# Design review: a nanobody against the host range and adsorption protein

Target, the host range and adsorption protein (possibly a single domain of it): MITLKKAGGIGRSLAILWAWERLEKPDDFDDWTEWANHVDRIMDDSELDERLVLSNGEPIGYIAYDFGECIHRIGTIMNISMMVMKPGHKMTREVWSAIRERAVHESCSWVARGQHLPGGHMKTIYTEV

Starting nanobody, numbered sequentially along the chain: QVQLQESGGGLVQAGGSLRLSCAASGNTISLYLMGWYRQAPGKEREFVAAIDRNDETEYADSVKGRFTISRDNAKNTVYLQMNSLKPEDTAVYYCASGFPDYWGQGTQVTVSS

Folding the sequences together gives this model.
């Protein structure tokens, strides 16, 4: 059973360690400590909802998101700012379903996330709820 | 690599206190999250407490209010202060770091009634 639990600072630390193990540090940062401090600053200064993804009570992922509107979509959007899976785990259909259920509970029409592309480009993926 | 060495275990009467120590060395990012787990005979290893690089903490419900995790960054050491000990706290206590991926050898805590 997949559930979303409020992460707290410990959950954010897990996400950073997971990203380190998966070699998913953004290119703008020279080292992992610099990136971790930046993540802490952004998350501490924001009202993002930080959640652990639990599988039968075991942490297998982390997401941080907020809710808003954008000029490209009708309706409220769940904007995922950070999403990290524990090494050895994937964004399965069950994990995605739990995220979608959260979005539905908050009356969102879309879930938006960034996807990194070669050459330092990035696209935003909108998935209808 | 991370190396972890626990100390401070022993025999104590119920209601007593012990302080466990875990000296850590190795890769600094793996030390971002340190914790304590315990295993009683015939039971699975269970979470006790964790502390991250910003000194944020989490505790198992069974130990909240009685146990305190802390760290001394200058010594790369994590502590578990255990107060108001109960016989059900009897276990081998393990220090861990990472996901956890790295474990100490354990230190025995025995609480007699």
């Amino acid at each position: 059973m997949i559930t979303l639990k409020k992460a707290g600072g410990i959950g954010r630390s897990l996400a950073i360690l997971w990203a380190w193990e998966r070699l998913e540090k953004p290119d703008d940062f020279d080292d992992w400590t610099e990136w971790a401090n930046h993540v802490d600053r952004i998350m501490d200064d924001s009202e993002l909802d930080e959640r652990l993804v639990l599988s039968n009570g075991e942490p297998i992922g982390y997401i941080a998101y907020d809710f808003g509107e954008c000029i490209h979509r009708i309706g409220t959007i769940m904007n995922i700012s950070m999403m990290v899976m524990k090494p050895g785990h994937k964004m399965t259909r069950e994990v995605w379903s739990a995220i979608r259920e959260r979005a539905v509970h908050e009356s969102c029409s879309w879930v938006a996330r960034g996807q990194h592309l070669p050459g330092g480009h990035m696209k935003t993926i909108y998935t209808e709820v | 690599q991370v190396q972890l060495q626990e100390s401070g275990g022993g025999l104590v009467q119920a209601g007593g206190s012990l302080r466990l120590s875990c000296a850590a060395s190795g890769n600094t990012i793996s030390l971002y999250l340190m914790g304590w787990y315990r295993q009683a005979p015939g039971k699975e290893r269970e979470f006790v407490a964790a502390i991250d690089r910003n000194d944020e903490t989490e505790y198992a419900d069974s130990v909240k209010g009685r146990f305190t995790i802390s760290r001394d960054n200058a010594k790369n050491t994590v502590y578990l202060q255990m107060n108001s000990l109960k016989p059900e706290d009897t276990a081998v206590y393990y220090c861990a770091s990472g996901f956890p991926d790295y474990w100490g050898q354990g230190t025995q805590v025995t609480v007699s009634s």

All structures and outcomes described here are computed predictions, and none has been measured in the laboratory.

Round 1. I29->V + E58->G scores below the starting design, which remains the baseline. Binder I29, in CDR1, rests against target W20 and W32, while binder E58, in CDR2, forms a salt bridge with target K5 and touches target I10. Valine shortens the first side chain and glycine removes the second, so either could cost contact, but the variant cannot be placed reliably on the target.

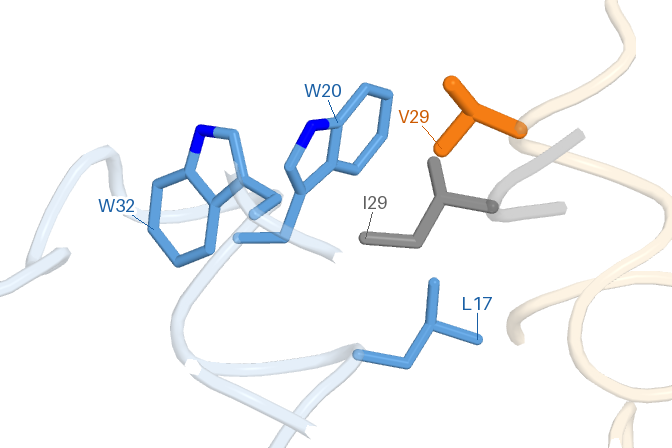
I29->V beside target L17, W20 and W32, with the old side chain in gray, the new one in orange and target residues in blue. The close-ups each come from a single predicted structure, whose polar contacts are dashed; the discussion ignores those that don't recur across predictions.

Round 2. I29->R + Y32->D scores about level with the baseline and is not carried forward. Arginine keeps the contacts with both target tryptophans, reaches target L17 and adds a salt bridge to target E21. Binder Y32 hydrogen-bonds to target T33 and lies against target A36, whereas aspartate instead hydrogen-bonds to target W32. A gain at one position may offset a loss at the other, or both mutations may be neutral.

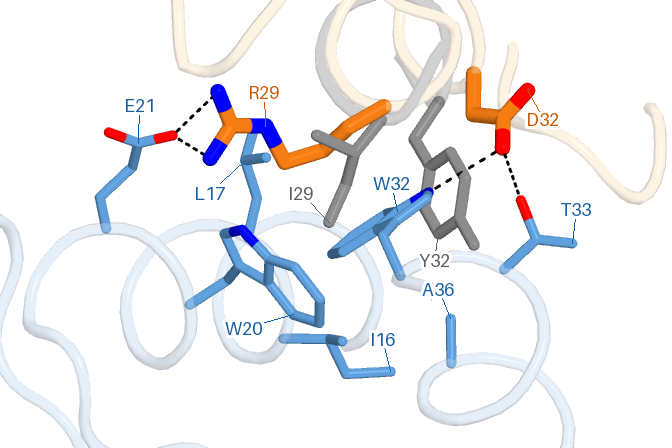
I29->R + Y32->D among target L17, W20, E21, W32, T33 and A36.

Round 3. I29->D is predicted to destabilize the complex, so the baseline stands. No dependable binding geometry emerges. A plausible reading is that a short, charged side chain cannot cover target W20 and W32 as isoleucine does, and that its negative charge sits poorly near target E21.

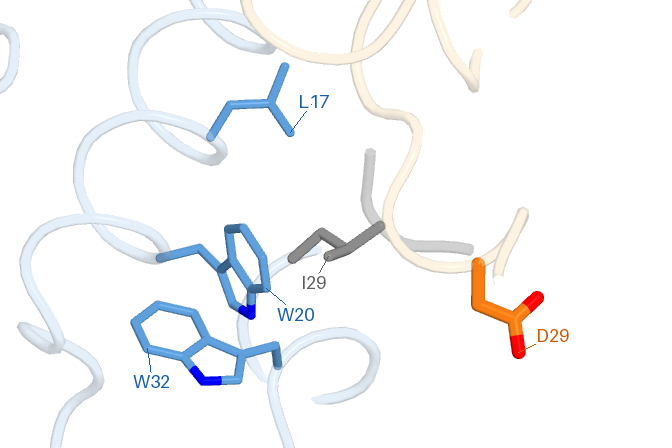
I29->D laid onto the earlier design's pose, with target L17, W20 and W32.

Round 4. With Y32->E + R53->T + E56->D, the design scores below the baseline and is set aside. The mutations remove the tyrosine that meets target T33 and A36, along with the CDR2 arginine that hydrogen-bonds to target N37 and pairs with target D40. They also shorten the acidic side chain next to target G9. The new contacts are uncertain, and this round cannot apportion the loss.

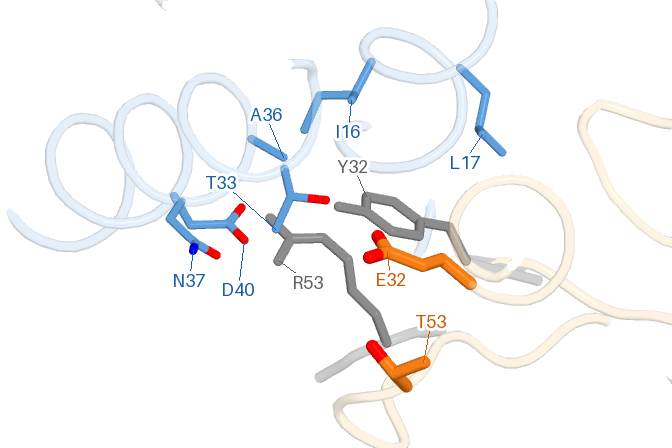
Y32->E + R53->T near target T33, A36, N37 and D40.

Round 5. D52->V + T57->V is predicted to destabilize the complex, and neither mutation is kept. Binder D52 sits against target I10 and hydrogen-bonds to target S13, while binder T57 only grazes that isoleucine. Valine's side chain cannot form a hydrogen bond, which may explain the result, although the variant has no trustworthy pose and the two mutations are not separated.

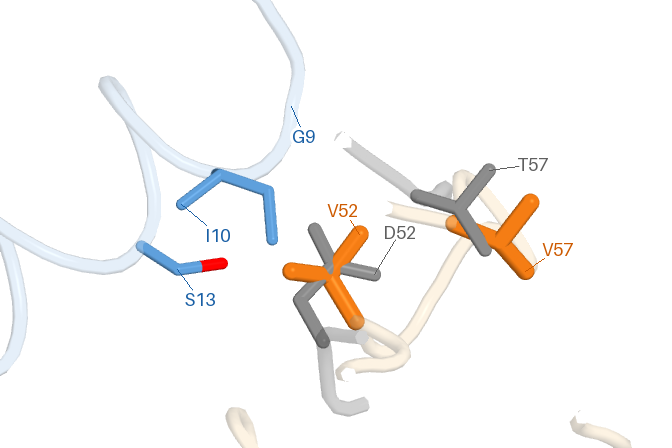
D52->V + T57->V beside target G9, I10 and S13.

Round 6. I29->P + Y32->T + R53->V scores below the baseline and is dropped. It replaces the side chains facing target W20 and W32, target T33 and A36, and target N37 and D40, respectively. Proline also restricts the loop backbone, and valine cannot make arginine's salt bridge. Any of these could matter, as the variant's placement is unresolved.

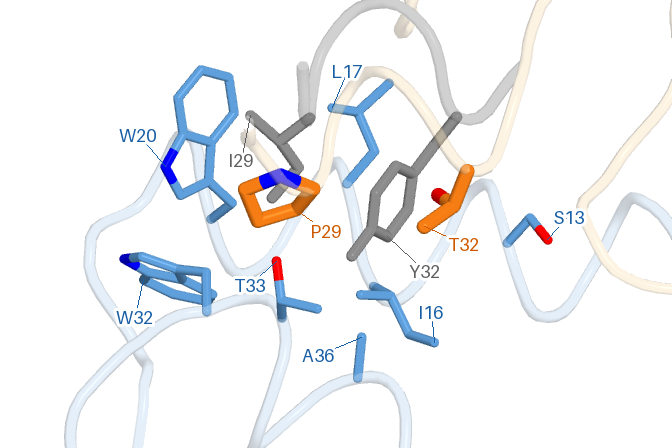
I29->P + Y32->T with target L17, W20, W32, T33 and A36.

Round 7. E56->D alone is predicted to stabilize the complex and becomes part of the baseline. Both side chains lie against target G9, and aspartate carries the same charge with one methylene fewer. The contacts do not explain the gain. The result does suggest that the loss in round 4 comes from the mutations at binder positions 32 or 53.

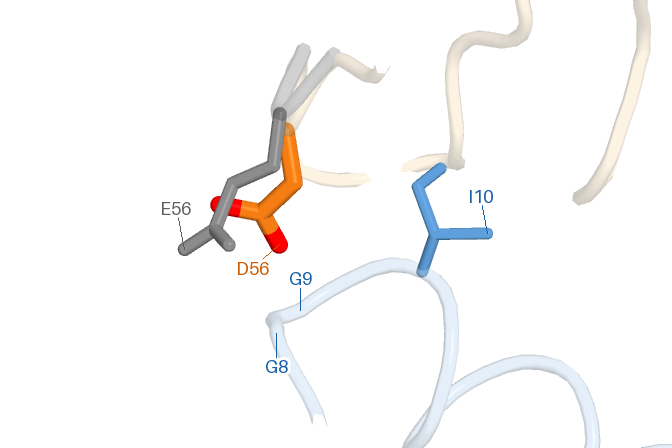
E56->D next to target G8, G9 and I10.

Round 8. R53->S scores far below the baseline, so arginine stays. In the baseline, binder R53 leans on target A36, hydrogen-bonds to its backbone and to target N37, and forms a salt bridge with target D40. Serine has neither the reach nor the charge to reproduce this network. That is the likely cause, though the serine variant yields no reliable geometry to inspect.

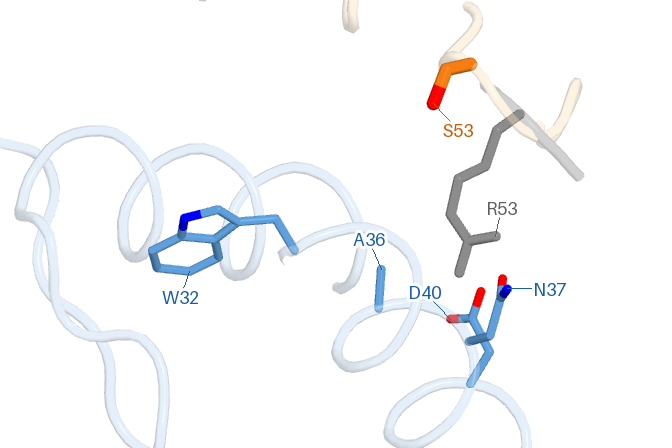
R53->S with target W32, A36, N37 and D40.

Round 9. T28->S + L33->V scores above the baseline, and both mutations are carried forward. Binder position 28 has no lasting target contact before or after. Valine at 33 keeps leucine's contacts with target I10, L14 and L17 and adds target S13. The surrounding CDR1 contacts rearrange: binder L31 gains target W20, binder Y32 trades its hydrogen bond to target T33 for contact with target L17 and W20, and binder I29 leaves both tryptophans. The smaller valine may let the loop settle differently against the target helix, but its effect is not isolated from that of T28->S.

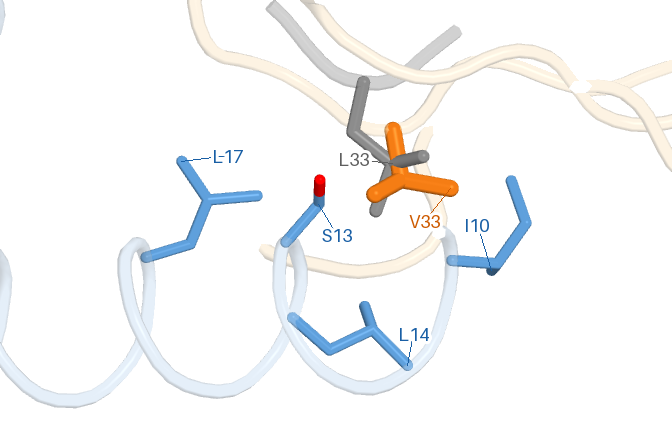
L33->V against target I10, S13, L14 and L17.

Round 10. I29->R + D52->S is predicted to destabilize the complex greatly and is rejected. Binder I29 has no steady contact to lose at this stage, whereas binder D52 touches target I10 and S13 and hydrogen-bonds to the latter. The variant cannot be positioned with confidence. Since arginine at 29 is tolerated in round 2, suspicion falls on the loss of the aspartate, as in round 5.

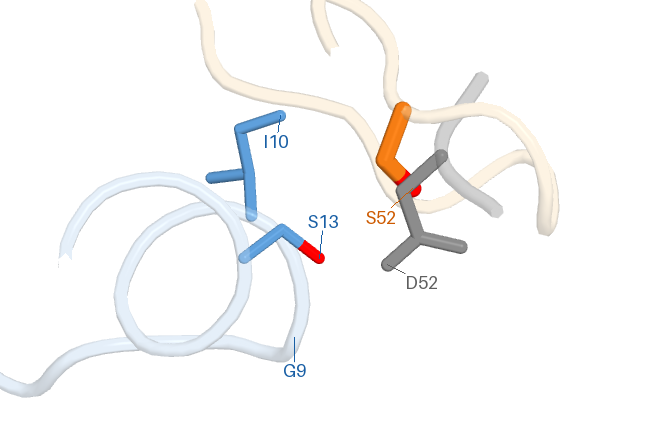
D52->S beside target G9, I10 and S13.

Round 11. The CDR3 pair G98->D + F99->P scores below the baseline, which is unchanged. Aspartate makes fuller contact with target L14, which glycine only brushes, but this puts a charge against a hydrophobic side chain. Proline retains phenylalanine's contacts with target L17, W18 and E21 and loses target K86 and P87. Elsewhere, binder Y32 comes away from target L17 and W20, and binder V33 from target I10, so part of the cost may lie in disturbed CDR1 packing.

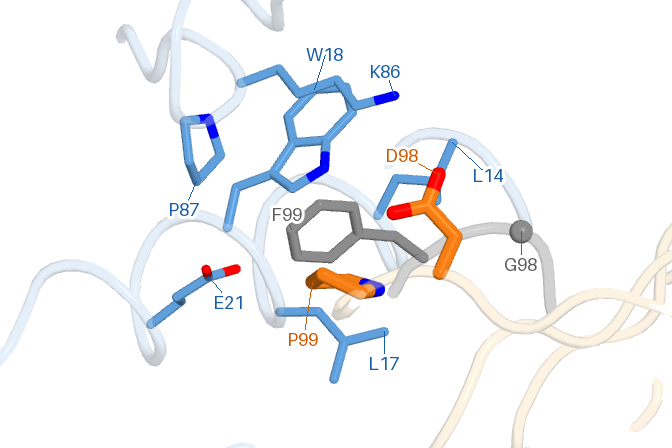
G98->D + F99->P with target L14, L17, W18, E21, K86 and P87.

Round 12. R53->L puts the design far below the baseline and is not kept. Leucine offers hydrophobic bulk, but no side-chain hydrogen bonds to target A36 or N37 and no charge for target D40. Its own contacts cannot be established. Together with round 8, this suggests that the current pose depends on arginine's long, positively charged, hydrogen-bonding side chain.

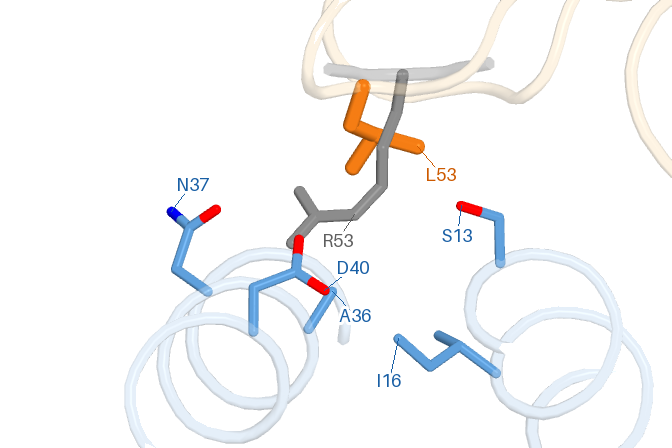
R53->L near target S13, I16, A36, N37 and D40.

Round 13. I29->R + E58->L + F99->L is predicted to stabilize the complex, and all three mutations enter the baseline. Binder R29 lies against target W20 and W32 and forms a salt bridge with target E21, as in round 2. Binder E58 by now touches only target I10, and leucine extends that contact to target L52 and P59, a nonpolar patch that should suit it. Binder L99 gives up phenylalanine's packing around target L17, W18 and E21, instead touching target L14 and making a backbone hydrogen bond to target K86. The pose shifts as well: binder Y32 gains target S13 and W32, and the binder's framework Y37 meets target E58. Binder L31 and Y32 leave target W20, and binder R53 no longer rests on target A36. No single mutation can be credited.

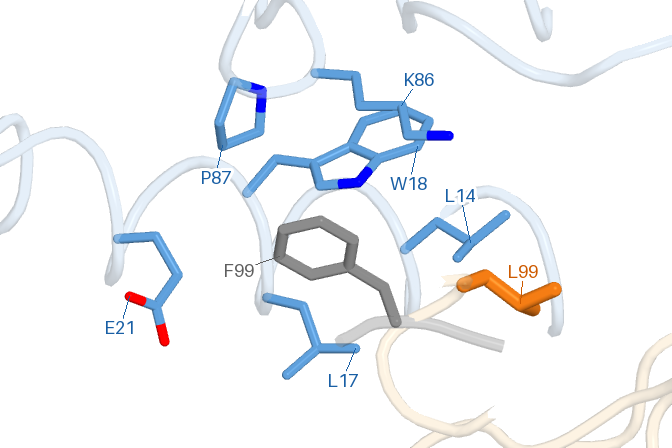
F99->L among target L14, L17, W18, E21, K86 and P87.

Round 14. D52->R scores far below the baseline, and aspartate is retained. Arginine still touches target I10 and hydrogen-bonds to target S13, and it adds contact with target G9 and a salt bridge to target D40. However, it also brings a positive charge close to target R12. Binder V33 loses target S13 and binder F47 loses target E58, while binder R29 gains target L17 and binder L99 gains a backbone hydrogen bond to target W18. Repulsion and extra bulk plausibly outweigh the added contacts.

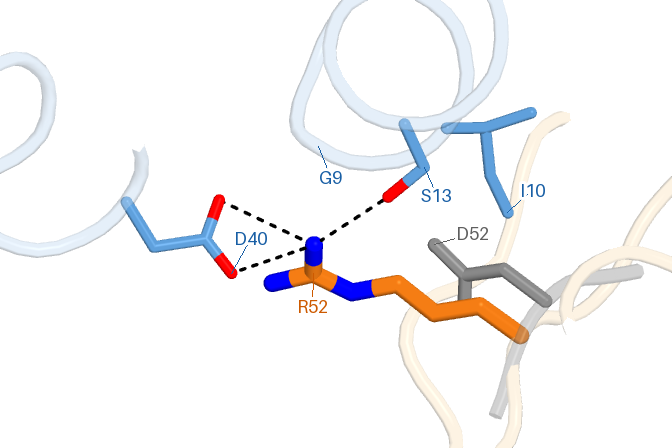
D52->R with target G9, I10, S13 and D40.

Round 15. R29->I + V33->L + L58->K is predicted to destabilize the complex severely, so the baseline holds. The nanobody adopts a different pose. Isoleucine at 29 keeps none of arginine's contacts with target W20, W32 and E21, and leucine at 33 touches target I10 and L14 but not S13 or L17. Lysine at 58 leaves the patch of target I10, L52 and P59 for target L14 and L17, and pairs with target E21. That salt bridge apparently does not compensate for the rearrangement, though the individual effects are unknown.

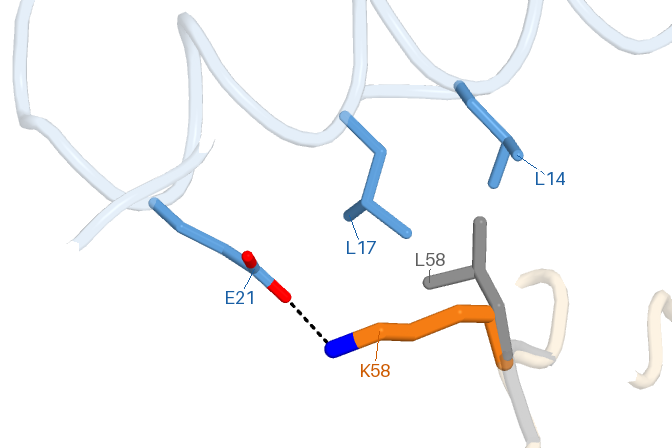
L58->K with target L14, L17 and E21, the old binder laid onto the new pose.

Round 16. D56->E leaves predicted stability about unchanged, and the baseline keeps aspartate. Either residue lies against target G9 and I10. The advantage of aspartate in round 7 therefore seems to depend on the surrounding sequence or pose.

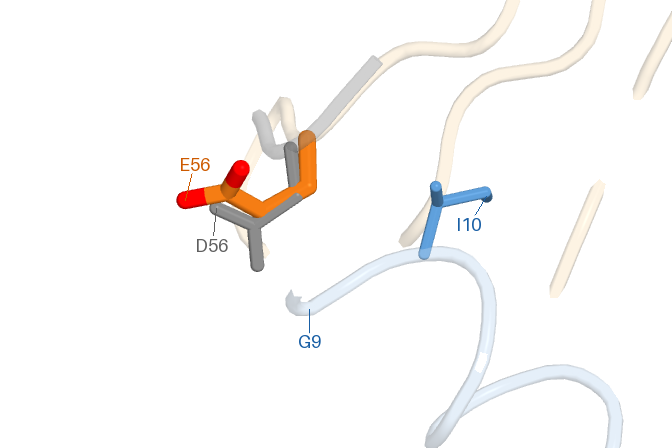
D56->E beside target G9 and I10.

The best design is the one from round 13, carrying T28->S + I29->R + L33->V + E56->D + E58->L + F99->L. It scores far above the starting nanobody, and its interface is predicted with moderate confidence.

Final sequence: QVQLQESGGGLVQAGGSLRLSCAASGNSRSLYVMGWYRQAPGKEREFVAAIDRNDDTLYADSVKGRFTISRDNAKNTVYLQMNSLKPEDTAVYYCASGLPDYWGQGTQVTVSS

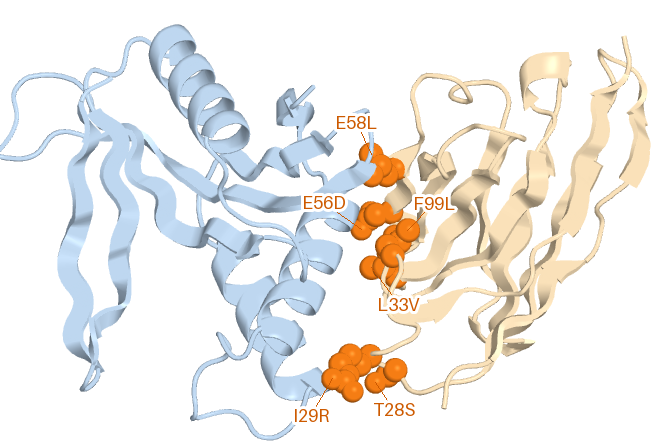
The whole final complex, with the target in pale blue, the binder in pale orange and the side chains that differ from the start as orange spheres.

The predictions favor a binder that covers the helical face formed by target I10, S13, L14 and L17. In the best design, binder Y32, V33, A50 and L99 supply much of this packing. Binder L58 extends it to target L52 and P59, and the framework aromatics Y37 and F47 lie against target E58. At binder position 29, the favored design uses arginine, which can both rest on target W20 and W32 and reach target E21. The preferences for R29, V33, L58 and L99 come from combined mutations, so they are best kept together.

In CDR2, the predictions favor aspartate at binder position 52, a short acid that hydrogen-bonds to target S13 without repelling target R12. Either acid serves at position 56 in the final setting. Binder R53 is also worth keeping, since both single replacements score far lower, although those rounds precede the pose shift and it is not among the final design's steady contacts.

The changes to avoid are aspartate at binder position 29, arginine at 52, and serine or leucine at 53. Proline at 29 or 99, aspartate at 98, and glycine or lysine at 58 appear only in lower-scoring combinations, so the case against them is weaker. Like charges remain close between binder K64 and target K5, and between binder D101 and target E21, and the effect of relieving them is untested.